Our target was a DUF3987 domain-containing protein from Pseudomonadaceae, and the sequence used may be just one domain of it. The site was a helical surface where acidic and polar side chains sat among hydrophobic ones, and the binder was a nanobody.

Here is the target: MDDGLVQRLQLAVWPDDEQNWNFVDRKPDEVAQERVRKVINDLHLLPETPRRTFRFDEEAQQHFNSWYIDHMQAIRSSEINPSLESHFLKMPQTIAGLALLFELIDGGRETVKLDATLRAIDWVPYLKSHASRLYGSVINAPLIGARTILDRREKLPEPFTPREVRSKKWGGLDTTEAVNEALEVLTMYRLVIGYVIADEKGGRPSRKYVWRKNVS

And here is the starting nanobody: QVQLVESGGGLVQAGGSLRLSCTASGRIKNLKYMAWFRQAPGKERDRVSAISANADATWYHDSVKGRFTISRDNAKNTVYLQMNSLKPEDTAVYYCAAAEGYHPLRESNYDYWGQGTQVTVSS

Here is the predicted structure of the unmutated complex.
Amino acid sequence: MDDGLVQRLQLAVWPDDEQNWNFVDRKPDEVAQERVRKVINDLHLLPETPRRTFRFDEEAQQHFNSWYIDHMQAIRSSEINPSLESHFLKMPQTIAGLALLFELIDGGRETVKLDATLRAIDWVPYLKSHASRLYGSVINAPLIGARTILDRREKLPEPFTPREVRSKKWGGLDTTEAVNEALEVLTMYRLVIGYVIADEKGGRPSRKYVWRKNVS
Amino acid sequence: QVQLVESGGGLVQAGGSLRLSCTASGRIKNLKYMAWFRQAPGKERDRVSAISANADATWYHDSVKGRFTISRDNAKNTVYLQMNSLKPEDTAVYYCAAAEGYHPLRESNYDYWGQGTQVTVSS
């Protein structure tokens, strides 16, 4: 019960690697701990009224809008992958939610004021950098796999099969699915040609690949 | 890579007006805010006013609200501070500053600073 608000906050956005870890931990700040405890207790005492609407005050709204306009223009002017774009399009909701949380922590109960709003906006660079690293590694896996196959093509026979690529146990290419996704990328970029040939010994047909020559 | 040039300072009698200008040049497209700070003799530098580069989001220190107005002319890359009803306590060196971050009230976000212009308000 008393952890539900904190768990829902799931601010998975801790400061990134820029906040270098200090080898000497500080002792807990008893004043800060008491302030945190008080905020948590005050939030648990809020009415259970299901429709609480909080708005930015006029000043906070102007500064949020300034960030929002620039944020949306940057998304439209960049060519980022669809999953990262979807995440950035939802970022205004995340920032507004952070601003509300900061305002509630500060003791405000009517409007979201400028200081809380600006603190929330301060998190944008960290959120973008963190999201870019996460989505880059997950969504770029077929591109990374394709690059690996291309860079190491001299270690493959020609023609070669997906099974022969997988058997090399290269990082990120140790499953049939990962290999096939990477080969699909190479095919899309016209670097390989895939074809099916019946096995000479009467086995199942297999898909084989050859490298496309740089001649028109 | 951003240069800021202030102008418009000077001597004025209490109750008078001055208009400060700050022209930005160089790599200005990443600027998110421009602001005025001031430093009176023997005191720490303090915030006066700020304005966003892409909207009319403004901020004023309580001591200048209603007397000072910040504005910008994007065609000239210039920010203005219209100072009316000046008081002797407004005497300070006024600095133009620019930030690539979105928190206009945090002095450490301001990476670019002008050389300052003196404003003196006589009794």

Residues were numbered sequentially along each chain, without an antibody scheme. Nothing was measured: the structures were computed, and each outcome came from how a structure prediction model scored that variant's interface.

At the start, all three binder loops touched the target. In CDR1, K32 formed a salt bridge with the target's D70, while Y33 lay against the target's H63 and hydrogen-bonded to it. In CDR2, N54 hydrogen-bonded to target S66, A57 rested on target Q62 and H63, and the backbone of T58 bonded to that same histidine. In CDR3, Y102 met target W67, D70 and I121, while H103, P104 and L105 gathered around target L118. H103 and R106 both reached target D122.

The first variant, A57->P in CDR2, ranked far worse than the starting design. The alanine had fitted against the target's Q62 and H63, and with proline the model could no longer place the nanobody reliably. Proline restricts the backbone, so it may have distorted a close fit, right beside the backbone hydrogen bond made by the binder's T58.

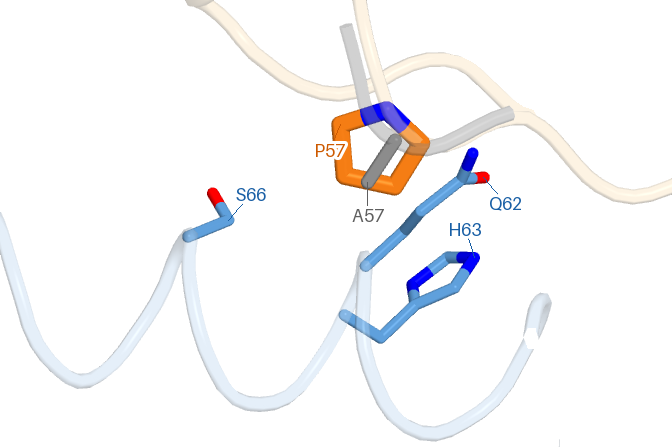
A57->P near target Q62, H63 and S66, with the old side chain in gray, the new one in orange and target residues in blue. Only one of the repeated predictions is pictured each time, with dashes for its possible hydrogen bonds; the description keeps to bonds found in a majority of the models.

In CDR3, Y102->H scored far below the starting design. The tyrosine had packed against target W67, D70 and I121 and hydrogen-bonded to D70, whereas the histidine variant had no dependable binding arrangement. A smaller, more polar ring was probably a poor partner for the tryptophan.

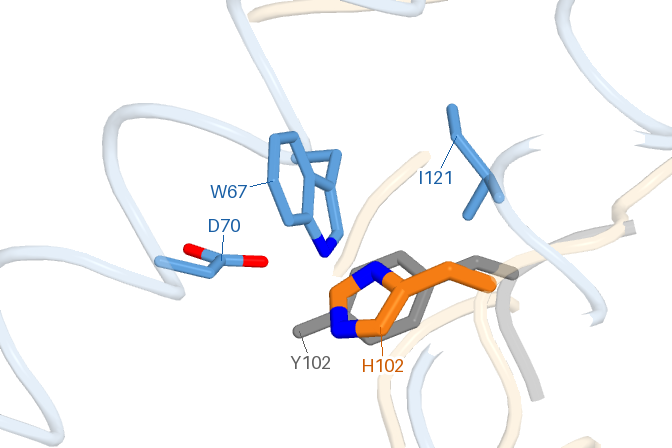
Y102->H beside target W67, D70 and I121.

Further along that loop, R106->K ranked about level with the start and was not kept. Lysine made a salt bridge with target D122, just as arginine had. That suggested either positive side chain could serve this aspartate.

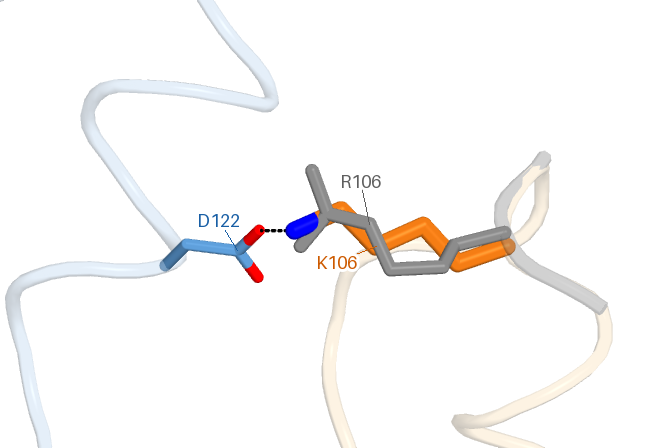
R106->K with target D122.

Back in CDR2, A57->Y was far less likely to bind, by the model. Alanine's contacts with target Q62 and H63 gave way to an uncertain placement of the whole binder. Presumably a space that suited a methyl group could not take a large aromatic ring.

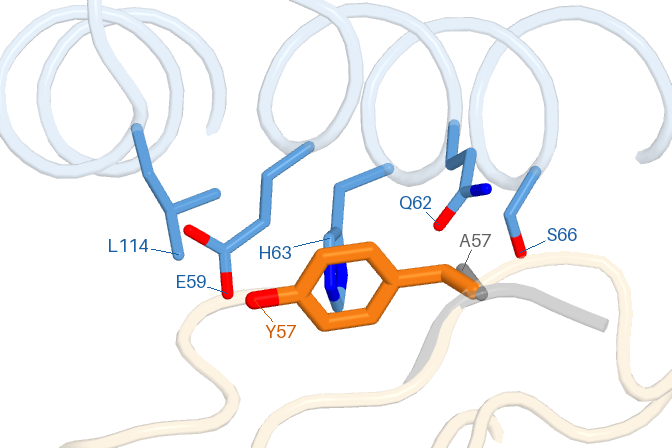
A57->Y laid onto the earlier design's pose, among target E59, Q62, H63, S66 and L114.

The CDR1 substitution Y33->R was far inferior to the start by the score. Tyrosine had offered target H63 both a ring to lean on and a hydrogen bond, and with arginine no convincing complex emerged. Arginine can donate hydrogen bonds too, but its flexible, charged chain probably could not reproduce that geometry.

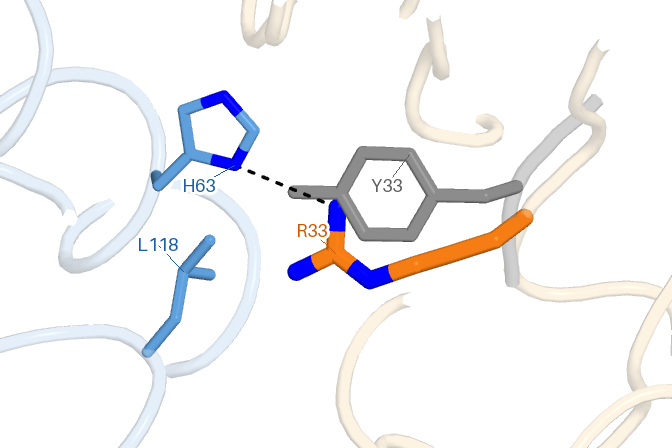
Y33->R near target H63 and L118.

With Y102->K, the design ranked far worse than the start. You might imagine lysine pairing with target D70, but the model found no trustworthy pose in which to see that. The likely cost was the broad ring that had covered target W67 and I121, which a slender, charged chain would replace poorly.

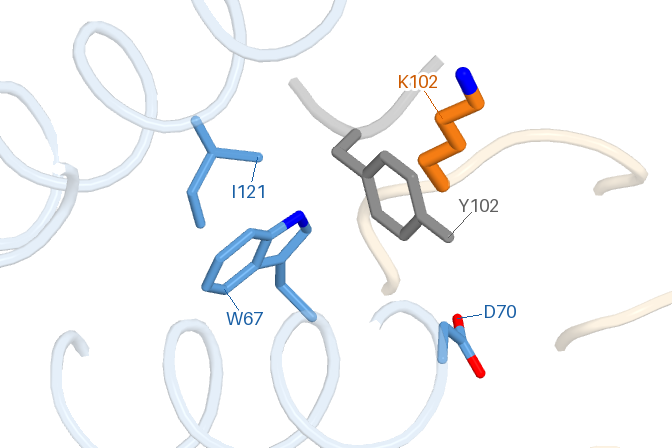
Y102->K alongside target W67, D70 and I121.

Next came Y33->F, which scored far below the starting design. Phenylalanine kept the ring and lacked only the hydroxyl, yet the model became unsure where the nanobody belonged. This pointed to the hydrogen bond with target H63 as an important part of what tyrosine supplied.

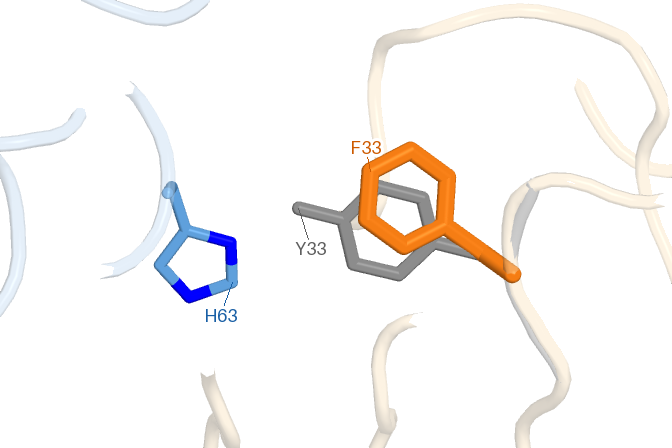
Y33->F laid onto the earlier design's pose, next to target H63.

H103->Y, in CDR3, made binding far less likely by the model. Histidine had nestled against target L118 and D122, while the tyrosine variant did not settle into a reliable position. The larger ring may have been too much for the space between those residues.

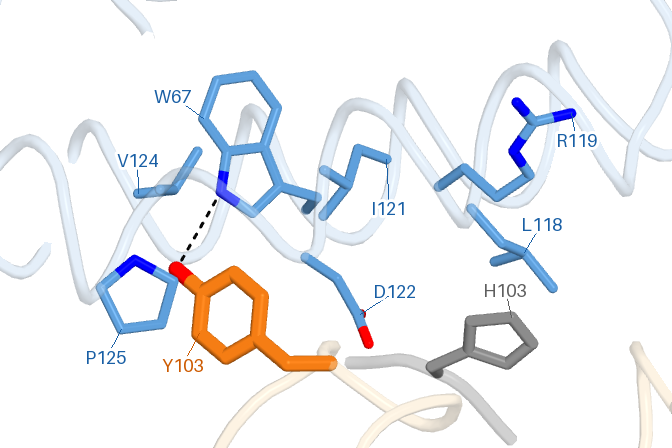
H103->Y amid target residues including W67, L118, R119, I121 and D122.

The CDR2 substitution A55->Q ranked better than the start and became the best design so far. Alanine had made no consistent contact with the target, but glutamine reached its S66 and I69. Next door, the binder's N54 gained a hydrogen bond to target D70. The longer side chain seemed to cover unused surface, and perhaps helped position its neighbor.

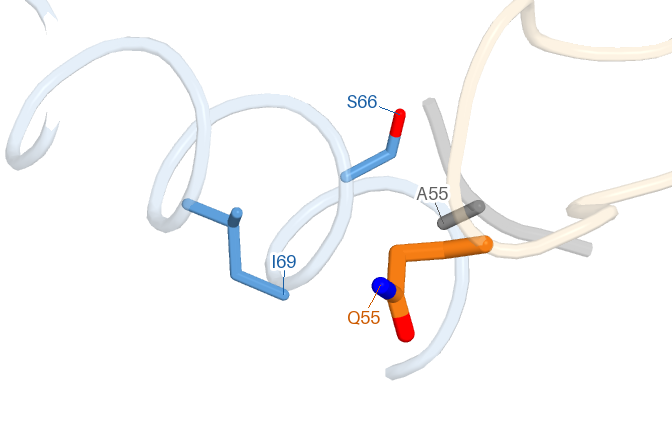
A55->Q beside target S66 and I69.

On that background, H103->N scored above the best design so far. Asparagine kept histidine's packing against target L118 and D122 and added a hydrogen bond to D122. Elsewhere, the binder's N54 gained a hydrogen bond to the backbone of target S66, while its Y102 lost contact with target I121. A compact amide plausibly suited this spot because it could donate to the aspartate without crowding it. Both Q55 and N103 were carried forward.

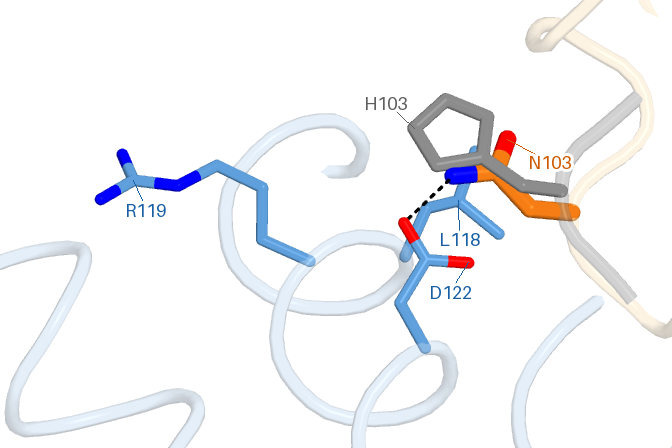
H103->N with target L118, R119 and D122.

At the same position, N103->L was far inferior by the score to that doubly substituted design. Asparagine had touched target L118 and bonded to D122, and leucine left the docking in doubt. Although leucine might seem a natural partner for another leucine, its side chain cannot hydrogen-bond, and it probably put hydrophobic bulk against the charged aspartate.

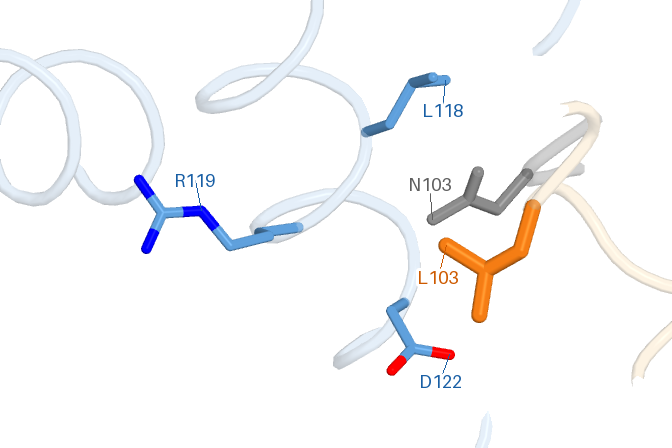
N103->L near target L118, R119 and D122.

Q55->R scored about the same as the best design so far, so glutamine stayed. Glutamine had touched target S66 and I69, and arginine retained only the I69 contact. Both have long aliphatic stems, so reaching the isoleucine may have mattered more than the group at the tip.

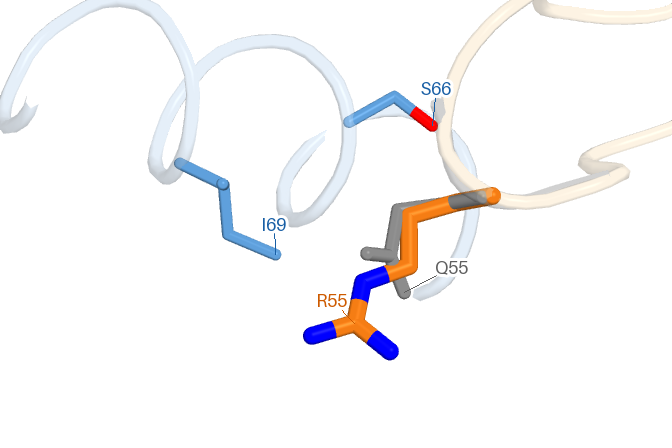
Q55->R alongside target S66 and I69.

Y102->F left the ranking essentially unchanged, and tyrosine was retained. By now the tyrosine lay against target S66, W67 and D70, and phenylalanine preserved that packing without the hydrogen bond to D70. The binder's N54 also lost its bond to D70, while its K32 gained packing there. Set beside histidine and lysine, this suggested that position 102 needed a largely nonpolar aromatic ring. Notice the contrast with binder position 33, where removing the same hydroxyl had been very costly.

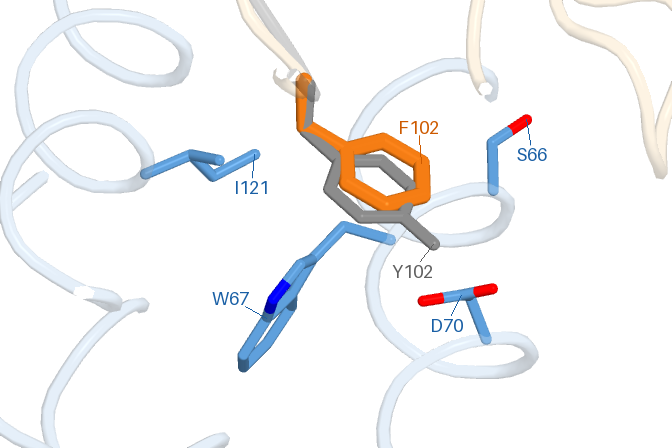
Y102->F among target S66, W67, D70 and I121.

The variant Y33->E ranked far worse than the best design so far. In place of tyrosine's packing and hydrogen bond with target H63, there was no well-defined interface to inspect. Glutamate can accept a hydrogen bond from histidine, but it has no ring. Together, arginine, phenylalanine and glutamate implied that this position needed the ring and hydroxyl at once.

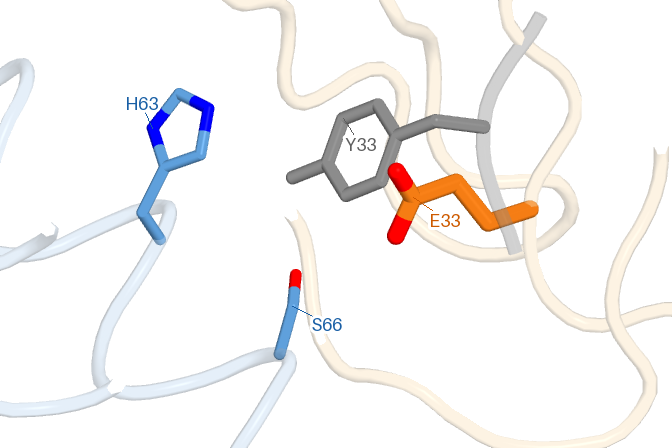
Y33->E near target H63 and S66.

A57->N was far less likely to bind, by the model, than the best design so far. Asparagine still touched target Q62 and made hydrogen bonds to its backbone and to target S66, but it lost alanine's packing on target H63. So new hydrogen bonds did not guarantee a better design. As with proline and tyrosine, the larger residue may have disturbed the close approach to that histidine.

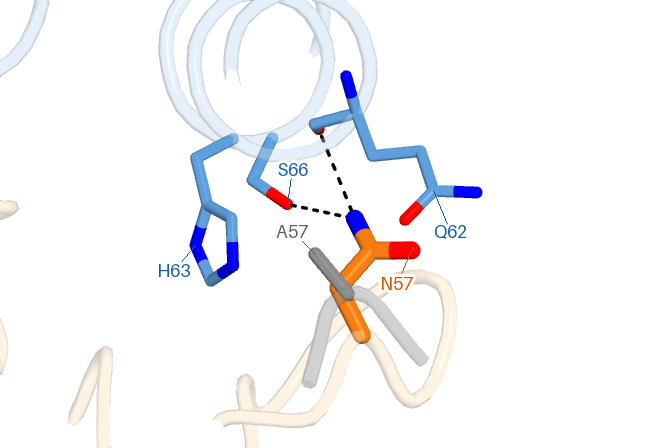
A57->N beside target Q62, H63 and S66.

Also in CDR2, S52->H scored below the best design so far. In that design, serine hydrogen-bonded to target S66, whereas histidine leaned on S66 and bonded to target D70. Meanwhile, the binder's K32 lost its salt bridge with D70, and its N54 lost its hydrogen bonds to the side chain and backbone of S66. The ring apparently made its own contact at the expense of the surrounding polar network.

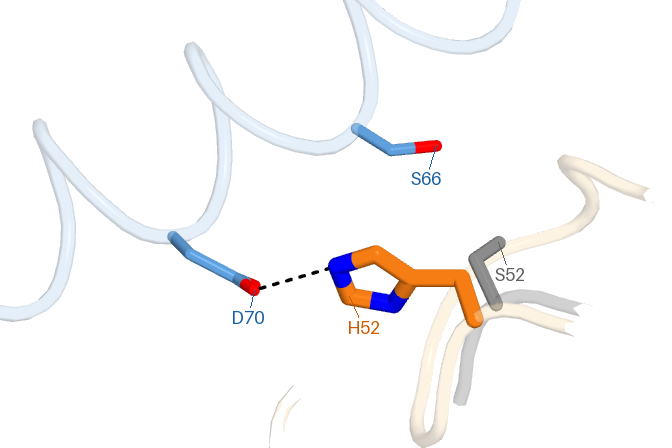
S52->H with target S66 and D70.

The binder substitution W59->N, in CDR2, ranked on a par with the best design so far and was not adopted. Tryptophan had rested against target L114, while asparagine hydrogen-bonded to the target's E59, and the binder's Y102 regained contact with target I121. The lost hydrophobic contact and the new interactions may have roughly balanced.

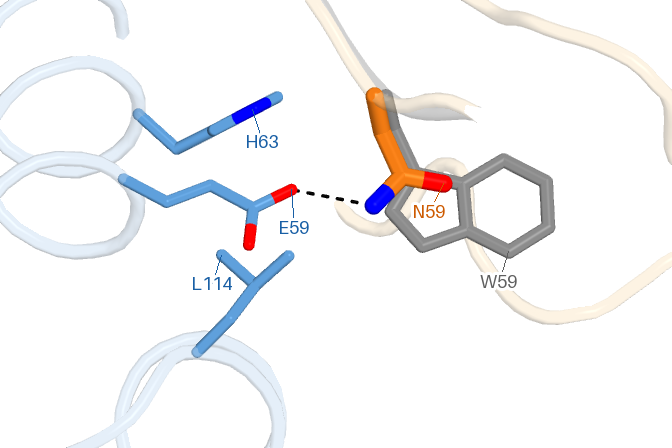
Binder W59->N near target E59, H63 and L114.

The best design overall was therefore A55->Q/H103->N. It ranked far better than the starting nanobody, and the model was confident in its predicted interface.

Here is its sequence: QVQLVESGGGLVQAGGSLRLSCTASGRIKNLKYMAWFRQAPGKERDRVSAISANQDATWYHDSVKGRFTISRDNAKNTVYLQMNSLKPEDTAVYYCAAAEGYNPLRESNYDYWGQGTQVTVSS

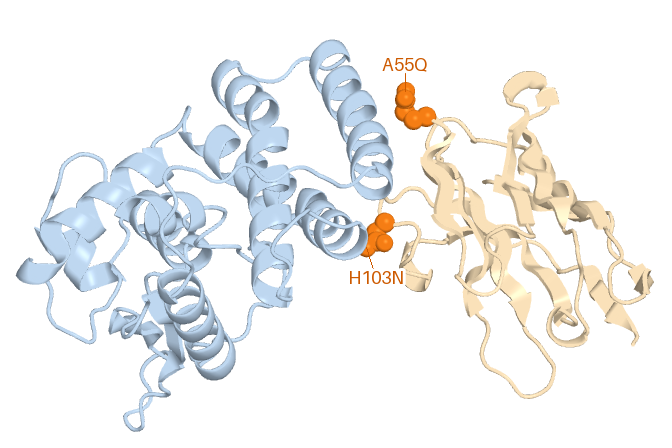
The whole final complex, with the target in pale blue, the binder in pale orange and the side chains that differ from the start as orange spheres.

So what did this target want from a binder? Around its H63, the predictions favored tyrosine at binder position 33, with both ring and hydroxyl, and a small alanine at 57, beside the backbone hydrogen bond from T58. Against target W67, they favored tyrosine or phenylalanine at 102. Around target S66 and D70, the preferred design had a small serine at 52, with the polar contacts of the binder's K32 and N54 intact.

The predicted gains came from a side chain at binder position 55 long enough to reach target I69, where glutamine and arginine did about equally well, and from a compact hydrogen-bond donor, asparagine, at 103 facing target D122. Nearby, the binder's P104 and L105 covered target L118, though neither was varied. Position 106 accepted arginine or lysine, and 59 accepted tryptophan or asparagine. What the predictions argued against was extra bulk at 52 or 57, a large ring or a purely hydrophobic side chain at 103, a small polar ring or a positive charge at 102, and giving up either part of the tyrosine at 33.